Engineer: A phenylalanine sits amid the aspartates of an acidic loop on our target, a BrnT family toxin. The site also takes in neighboring strands and an arginine-rich helix.

The target sequence is MEYEWDEAKRLSNIEKHRVDLLDALLMFESWVFTELDDRFDYGEARFRSTGMVDGVCYVLIHAERDGRKRLISAWRGGRRDQRKYQAGYARRDQSDER

The starting antibody Fv is VH: QVQLQESGPGLVAPSQSLSITCTVSGFSLTFYNINWVRQPPGKGLEWLGMIKYNDEKEYNSALKSRLSISKDNSKSQVFLKMNSLHTDDTARYYCARIRDSTMAYWGQGTTLTVSS VL: DIVLTQSPASLSASVGETVTITCRASGNIIFTLAWYQQKQGKSPQLLVYYADDLADGVPSRFSGSGSGTQYSLKINSLQPEDFGSYYCQHYFIQPYTFGGGTKLEIK

Predicted starting complex, target first:
Amino acid sequence: MEYEWDEAKRLSNIEKHRVDLLDALLMFESWVFTELDDRFDYGEARFRSTGMVDGVCYVLIHAERDGRKRLISAWRGGRRDQRKYQAGYARRDQSDER
Amino acid sequence: QVQLQESGPGLVAPSQSLSITCTVSGFSLTFYNINWVRQPPGKGLEWLGMIKYNDEKEYNSALKSRLSISKDNSKSQVFLKMNSLHTDDTARYYCARIRDSTMAYWGQGTTLTVSS
Amino acid sequence: DIVLTQSPASLSASVGETVTITCRASGNIIFTLAWYQQKQGKSPQLLVYYADDLADGVPSRFSGSGSGTQYSLKINSLQPEDFGSYYCQHYFIQPYTFGGGTKLEIK
């Protein structure tokens, strides 16, 4: 898995959200729930991944570019995000039981 | 100003086919998923299916053999087609845009009557 | 398929009262439940999603709760404009079924 990001954006994300994109990307080492980011019309397809890193829930916005994941923003997931992850994970387990 | 508007034939005979068009404005179909829902007169809501931003489709399994959803992104239109109509298909048909996995934006609906 | 059973099917209450509508799922839906309000002759409107999150513009007298297979919608201090039908819907796994509805009459 190859990642890319804008360094200025990474630093502003730390300032704004107290989350480093490079720490949040570690969620992809385990199961993640990914959905289309449909909050706005961004002019490109963007994706919202919800995952866990050491028991902490993160949300990470990304786009796909030439087989690479472009990291855009990240923050700690709230209650809604944690429920979304829990439900998605449970659906996966039901499929995996086959 | 997200807007969805359904249009259809109003009255069709049994065994014929239905085509309902959902015309959208204020957003691009290339970035959003659209649901179809119907409501028979005096009855509850029934989920029919969904077409995703990437053209993937999901259907209510009870109706899957008769149901087809498609879209034309350039015309901002989503199409619901149903074959082999019964009088039980008489209902108000809605399209709705999904946000956060739920239907936050609905059209006004269009009524289909299936009658001899 | 997951079946949603709403109760009661109909309900009469006076302005100012508090009412509760329940939705029971035939399997665990892990908070993936929405509530919709539908006034006579109108399209449904989203009230609550993810069991207890209010949609934008919904008055705070509405609240959702529940987990697992048991969910509720509560309307505090009922207003005349709350008359209509209420539907729960799950979106855990296809098909995304609705409950049978609850008709709320103000009296």
């Amino acid at each position: 898995m190859e990642y890319e990001w804008d360094e200025a954006k990474r630093l502003s994300n730390i300032e704004k959200h107290r989350v480093d994109l490079l720490d949040a990307l570690l969620m992809f080492e385990s199961w993640v729930f990914t959905e289309l980011d449909d909050r706005f019309d961004y002019g490109e397809a963007r994706f919202r991944s919800t995952g866990m890193v050491d028991g902490v829930c993160y949300v990470l916005i990304h786009a796909e570019r030439d087989g690479r994941k472009r990291l855009i923003s990240a923050w700690r997931g709230g209650r809604r995000d944690q429920r979304k992850y829990q439900a998605g994970y449970a659906r996966r387990d039901q499929s995996d039981e086959r | 100003q997200v807007q969805l508007q359904e249009s259809g034939p109003g009255l069709v005979a049994p065994s014929q086919s239905l085509s309902i068009t959902c015309t959208v404005s204020g957003f691009s179909l290339t970035f959003y998923n659209i649901n179809w829902v119907r409501q028979p007169p005096g009855k509850g809501l029934e989920w029919l299916g969904m077409i995703k931003y990437n053209d993937e489709k999901e259907y209510n399994s009870a109706l899957k053999s008769r149901l087809s959803i498609s879209k034309d992104n350039s015309k901002s239109q989503v199409f619901l087609k149903m074959n082999s109509l019964h009088t039980d298909d008489t209902a108000r048909y809605y399209c709705a845009r999904i946000r956060d996995s739920t239907m936050a934006y609905w059209g006004q609906g269009t009524t289909l009557t299936v009658s001899s | 398929d997951i079946v949603l059973t709403q109760s009661p099917a109909s309900l009469s209450a006076s302005v100012g009262e508090t009412v509760t509508i329940t939705c029971r799922a035939s399997g665990n839906i892990i908070f993936t439940l929405a509530w919709y309000q539908q006034k006579q002759g109108k399209s449904p409107q989203l009230l609550v999603y993810y069991a207890d999150d209010l949609a934008d513009g919904v008055p705070s007298r509405f609240s959702g709760s529940g987990s697992g297979t048991q969910y509720s919608l509560k309307i505090n201090s009922l207003q005349p404009e709350d008359f209509g039908s209420y539907y729960c819907q799950h979106y855990f796994i296809q098909p995304y079924t609705f409950g049978g509805g609850t008709k709320l009459e103000i009296k």

Analyst: Structures and outcomes here are all predictions, with no measured affinities behind them. Numbering runs sequentially along each chain. I call binder residues heavy or light, and unlabelled ones are the target's. The heavy chain faces the loop and strands, while the light chain follows the helix. Each mutant is built on and compared with the incumbent, the best design so far.

Engineer: Heavy D100 grazes D38 and K84, and light I30 rests against Q86 and A87. Is heavy D100Q with light I30F likely to make the binder stickier?

Analyst: No, likely less sticky. The mutant has no reliable pose, so contacts can't explain the loss or assign it to either mutation.

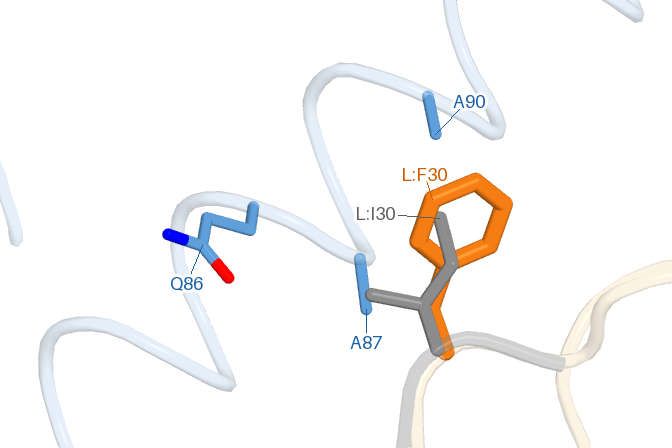
Light I30F beside Q86, A87 and A90, with the old side chain gray, the new one orange and target residues blue. In every panel, a dashed line is a polar contact in that particular model; the text goes by what most predictions agree on, which may be fewer bonds.

Engineer: Heavy R99 just brushes D38. How does heavy R99L change predicted affinity?

Analyst: It falls, and the pose becomes uncertain. Positive charge may help near the acidic loop even with little direct contact.

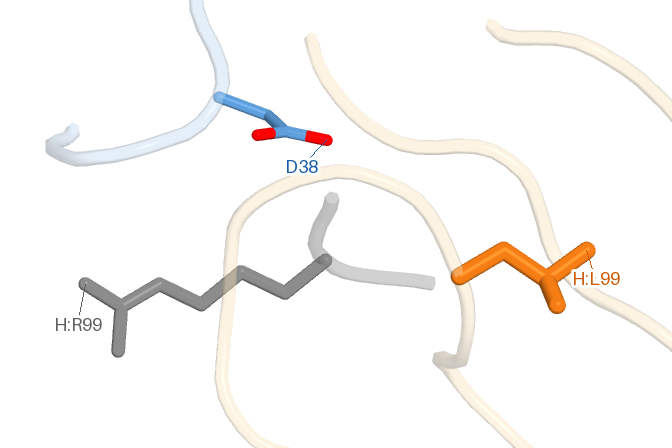
Heavy R99L near D38, overlaid on the earlier design's pose.

Engineer: Heavy Y32 lies against D38 and hydrogen-bonds to the backbone of F40 and D41. Heavy Y53 covers L36 and F47. Is heavy Y32V/Y53Q a gain, loss or wash?

Analyst: A predicted loss, again without a trustworthy pose. Removing two rings probably leaves too much surface uncovered, though I can't separate their effects.

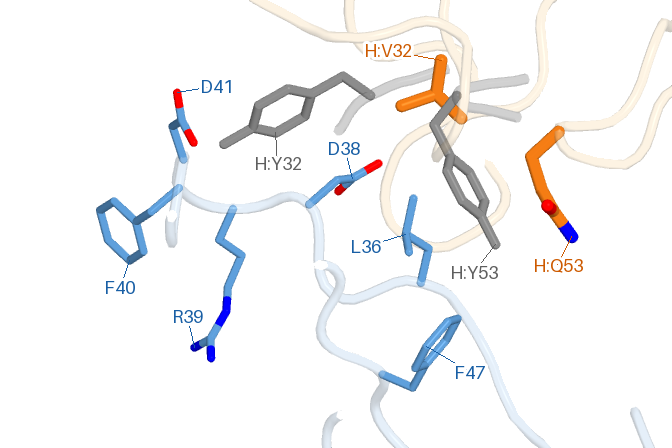
Heavy Y32V/Y53Q with L36, D38, F40, D41 and F47.

Engineer: Heavy F31 sits on G43, E44 and A45. Should heavy F31Y be stickier?

Analyst: Yes, likely stickier, and it becomes the incumbent. The ring keeps those contacts, reaches D41 and gains a hydrogen bond to the G43 backbone. Glycine leaves its backbone accessible, which plausibly suits the added hydroxyl.

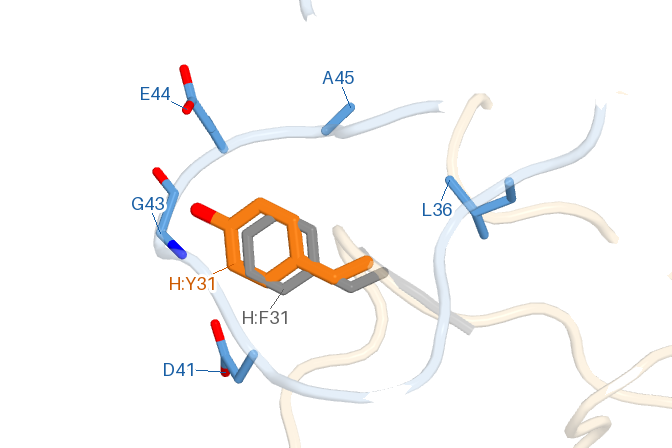
Heavy F31Y beside D41, G43, E44 and A45.

Engineer: Light D53 leans on R80 and forms a salt bridge with it. What does light D53N do?

Analyst: Predicted affinity holds steady, so the incumbent stays. The asparagine only skims R80, while light F92 picks up contact with Q94. That salt bridge seems dispensable, perhaps because water competes for it.

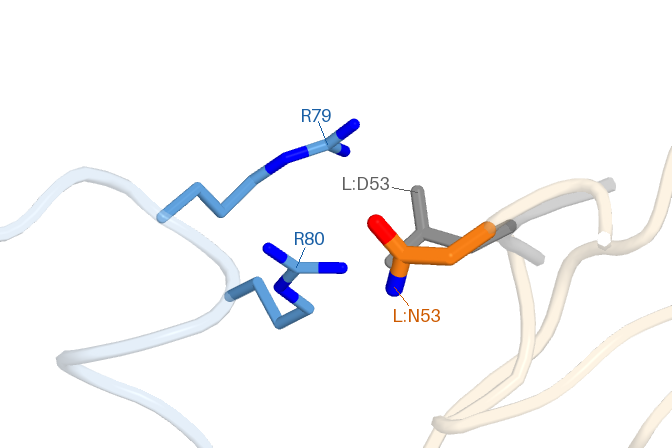
Light D53N beside R79 and R80.

Engineer: Take light D53N again, giving up that bridge, with heavy Y32F. The tyrosine touches D38 and D41 and bonds to the loop's backbone. Gain, loss or wash?

Analyst: A predicted gain, and both mutations carry forward. Heavy F32 loses the hydrogen bonds but nestles against D38, F40 and D41, and light N53 rests on R80. Heavy Y31 lets go of D41, while the heavy S28 backbone bonds to it and heavy R97 bonds to the D38 backbone. Since light D53N alone is neutral, heavy Y32F probably drives this by letting the loop settle differently.

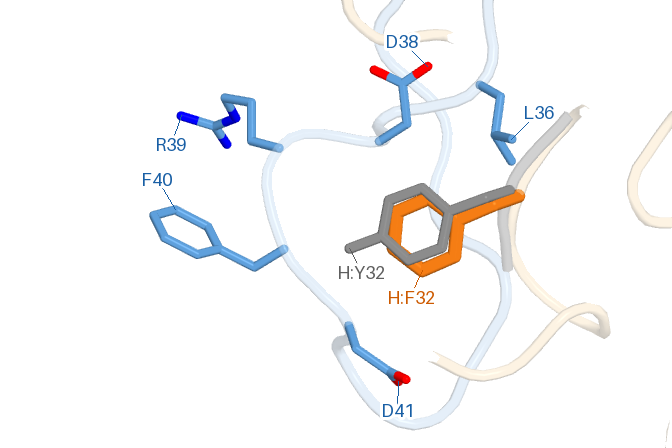
Heavy Y32F among D38, R39, F40 and D41.

Engineer: With heavy F32 on that loop and light D52 salt-bridged to R79 and R83, is heavy F32Y with light D52E stickier?

Analyst: No, likely far less sticky, with no dependable pose. Restoring the hydroxyl presumably undoes the last gain, and the longer glutamate may fit the arginine pair poorly. Neither is isolated here.

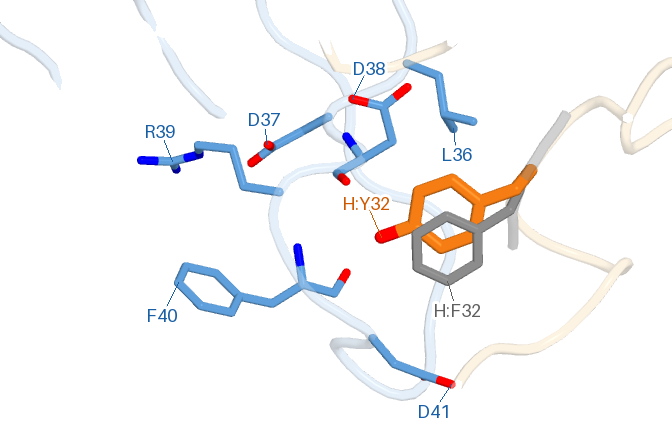
Heavy F32Y near D38, F40 and D41, overlaid on the earlier design's pose.

Engineer: Now heavy F32Y, at the same loop contact, with light Y50M/Y91T. Light Y50 lies along R80 and K84, and light Y91 hardly reaches R91. How does affinity move?

Analyst: Predicted affinity falls. Heavy Y32 touches only D38, and the hydrogen bonds from heavy S28 and R97 disappear. Light M50 adds R83, and light T91 stays marginal. The weakened loop contacts point toward the tyrosine, but all three could contribute.

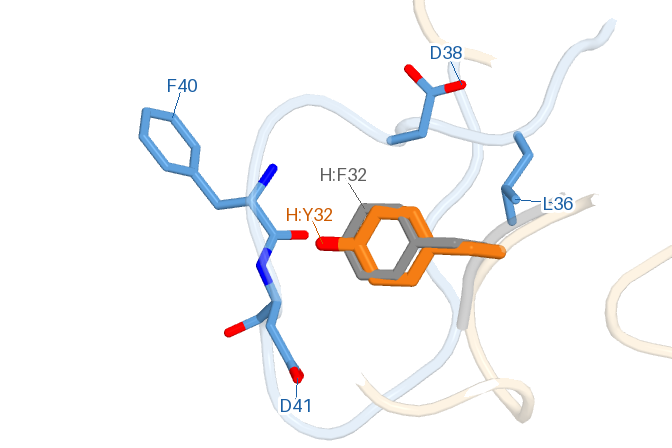
Heavy F32Y with L36, D38, F40 and D41.

Engineer: What's the verdict on light Y50I alone, replacing that ring on R80 and K84?

Analyst: A predicted gain, giving a new incumbent. Isoleucine keeps R80, trades K84 for R83 and hydrogen-bonds to R83 through its own backbone. Arginine stems offer nonpolar surface, and a compact side chain may let the helix come closer.

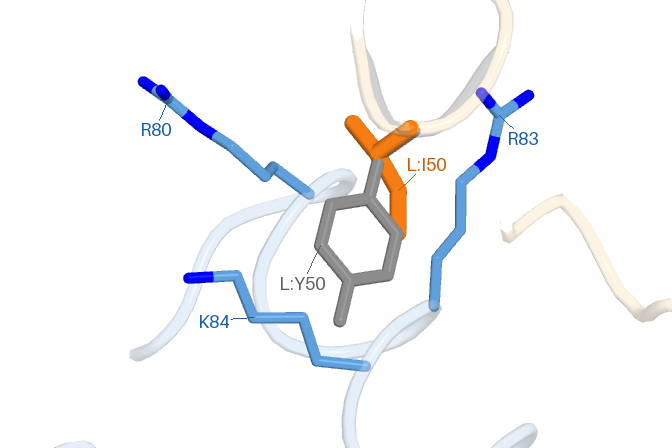
Light Y50I beside R80, R83 and K84.

Engineer: Heavy Y53 now covers L36, A45 and F47, while heavy I98 grazes D38. Is heavy Y53W/I98N likely to be stickier?

Analyst: Yes, likely stickier, and both are kept. Each new residue has the same partners as before. Tryptophan's broader ring could cover the hydrophobic patch better, and asparagine may suit the polar surroundings, but the credit is unresolved.

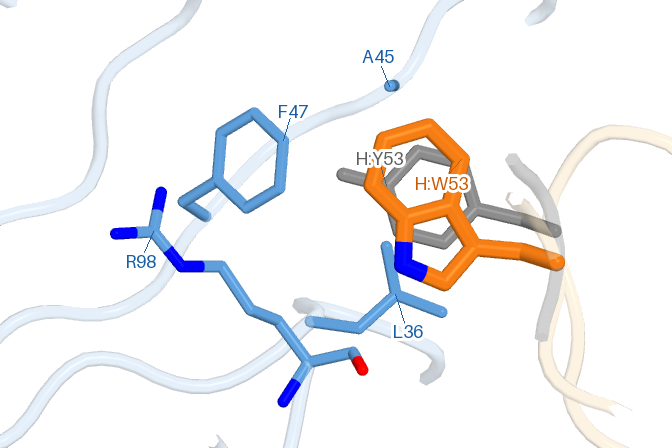
Heavy Y53W with L36, A45, F47 and the target's R98.

Engineer: Light I30 touches Q86 and A87, whereas heavy T30 and light Q94 have no lasting target contact. Describe the effect of heavy T30A with light I30V/Q94F.

Analyst: Predicted affinity rises, and all three join the incumbent. Light V30 keeps the same partners, and the other two still make no stable contact. The light Y91 backbone gains a hydrogen bond to R91. A subtle shift in the binder's loops is possible, but the contacts don't single out a mutation.

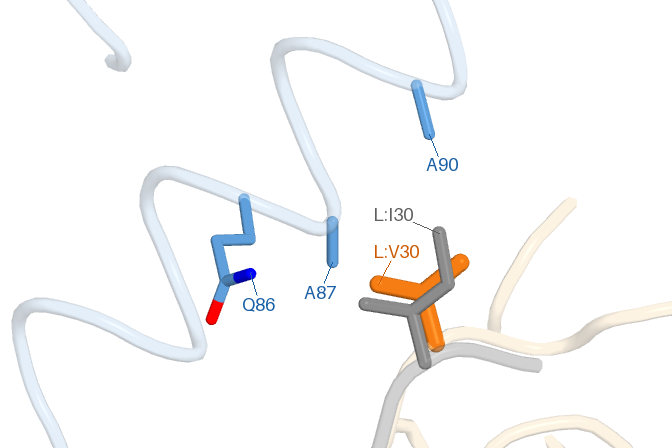
Light I30V beside Q86, A87 and A90.

Engineer: Heavy Y31 spans G43, E44 and A45 and bonds to the G43 backbone. Is heavy Y31T a gain, loss or wash?

Analyst: A predicted loss. Threonine keeps E44 and A45 but loses G43, and a new contact between light I93 and R91 doesn't compensate. Its hydroxyl probably lacks the reach.

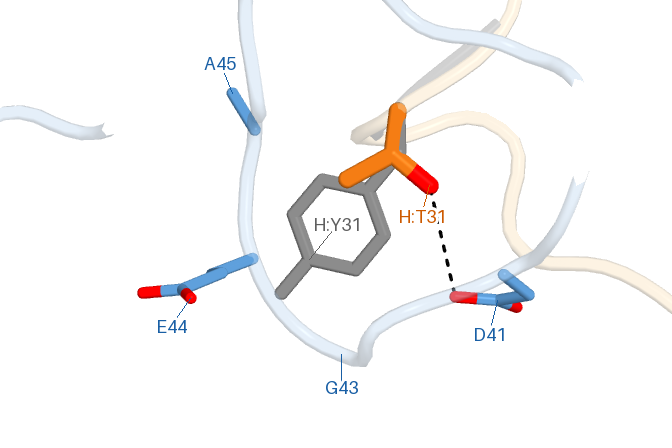
Heavy Y31T near D41, G43, E44 and A45.

Engineer: Would heavy Y31I, replacing that same tyrosine, be stickier?

Analyst: No, likely less sticky. Isoleucine touches G43 and E44 but loses A45 and the hydrogen bond. Being nonpolar apparently isn't enough.

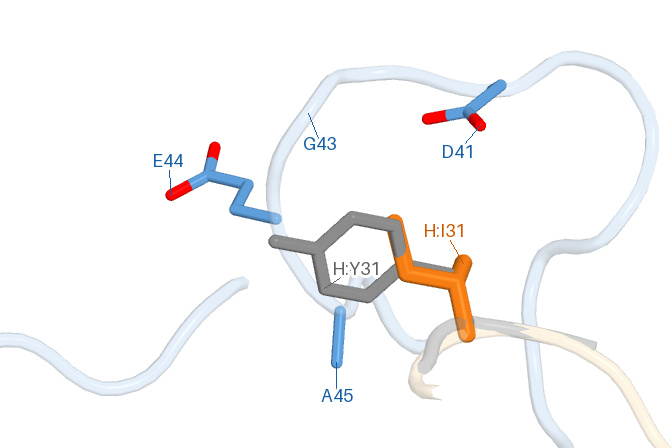
Heavy Y31I near D41, G43, E44 and A45.

Engineer: And heavy Y31D/N33E? Besides that tyrosine, it replaces an asparagine that just brushes L36.

Analyst: Predicted affinity falls sharply. Heavy D31 bonds to the A45 backbone but gives up the ring's contacts and sits near the like-charged D41. Heavy E33 remains peripheral, and heavy F32 loses F40. Two extra negative charges probably repel the acidic loop.

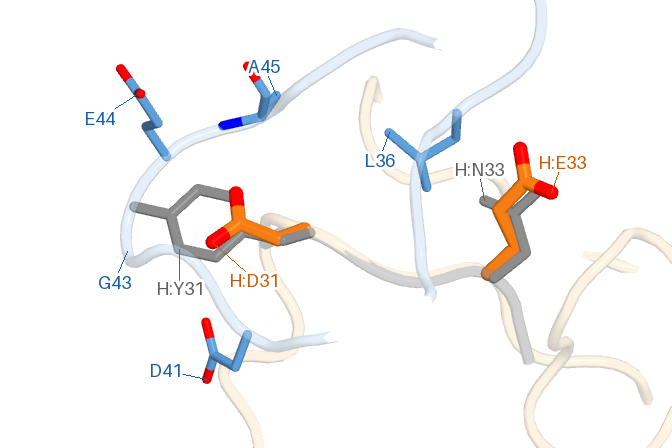
Heavy Y31D/N33E with L36, D41, G43, E44 and A45.

Engineer: Heavy R99 skims D38 and R39. Heavy D100 now forms salt bridges with R48 and K84 and a backbone hydrogen bond to D38, though it lies near the negative charges of E35 and D38. Light F31 rests on R83. What's the verdict on heavy R99H/D100N with light F31Q?

Analyst: A large predicted loss. Heavy H99 bonds to the D38 backbone and touches R39. Heavy N100 keeps the D38 bond, but a hydrogen bond to R48 replaces both salt bridges. Light Q31 touches and bonds to R83, and light I50 gains K84. Meanwhile heavy F32 loses F40, and light I50 and Y91 lose their backbone bonds. The missing bridges may matter, but the three mutations are confounded.

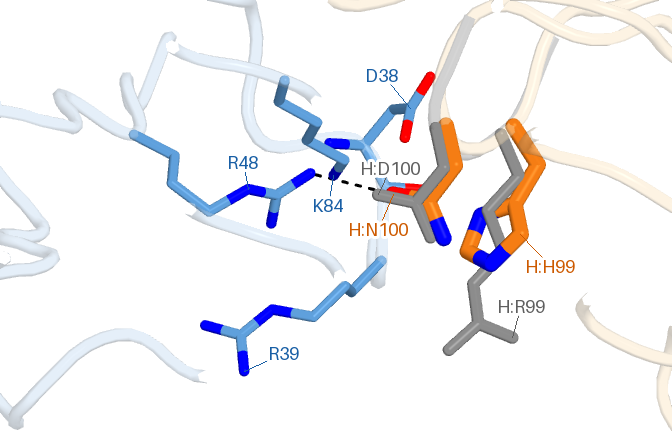
Heavy R99H/D100N with D38, R39, R48 and K84.

Engineer: Which design comes out best overall?

Analyst: The incumbent carrying heavy T30A/F31Y/Y32F/Y53W/I98N and light I30V/Y50I/D53N/Q94F. It is predicted to bind far better than the start, with a confidently modelled interface.

Its sequence is VH: QVQLQESGPGLVAPSQSLSITCTVSGFSLAYFNINWVRQPPGKGLEWLGMIKWNDEKEYNSALKSRLSISKDNSKSQVFLKMNSLHTDDTARYYCARNRDSTMAYWGQGTTLTVSS VL: DIVLTQSPASLSASVGETVTITCRASGNIVFTLAWYQQKQGKSPQLLVYIADNLADGVPSRFSGSGSGTQYSLKINSLQPEDFGSYYCQHYFIFPYTFGGGTKLEIK

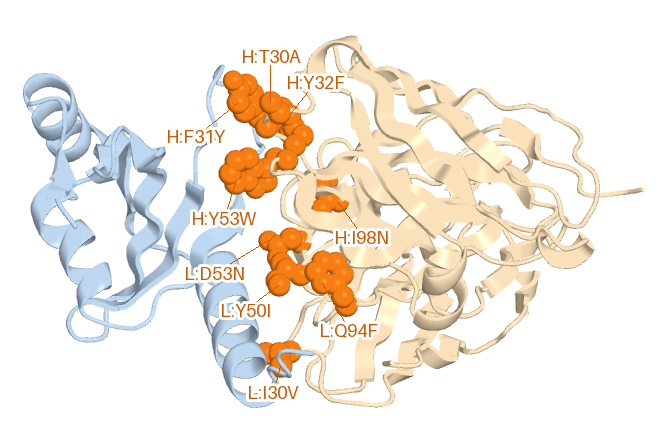
The whole final complex, with the target pale blue, the binder pale orange and side chains that differ from the start as orange spheres.

Engineer: So what does this target want from a binder?

Analyst: The predictions favor aromatics on the loop and strands: tyrosine at heavy 31 to reach the G43 backbone, phenylalanine at heavy 32 against F40, and a broad ring at heavy 53 over L36 and F47. Along the helix they favor compact nonpolar residues at light 50 and probably light 30, with light F31, Y49 and F92 retained.

Charge appears to matter selectively. The best design keeps heavy R99 near the acidic loop, heavy D100 bridging R48 and K84, and light D52 between R79 and R83, while light 53 can be neutral. The predictions argue against shrinking heavy 31, restoring the hydroxyl at heavy 32, or adding acids beside the acidic loop.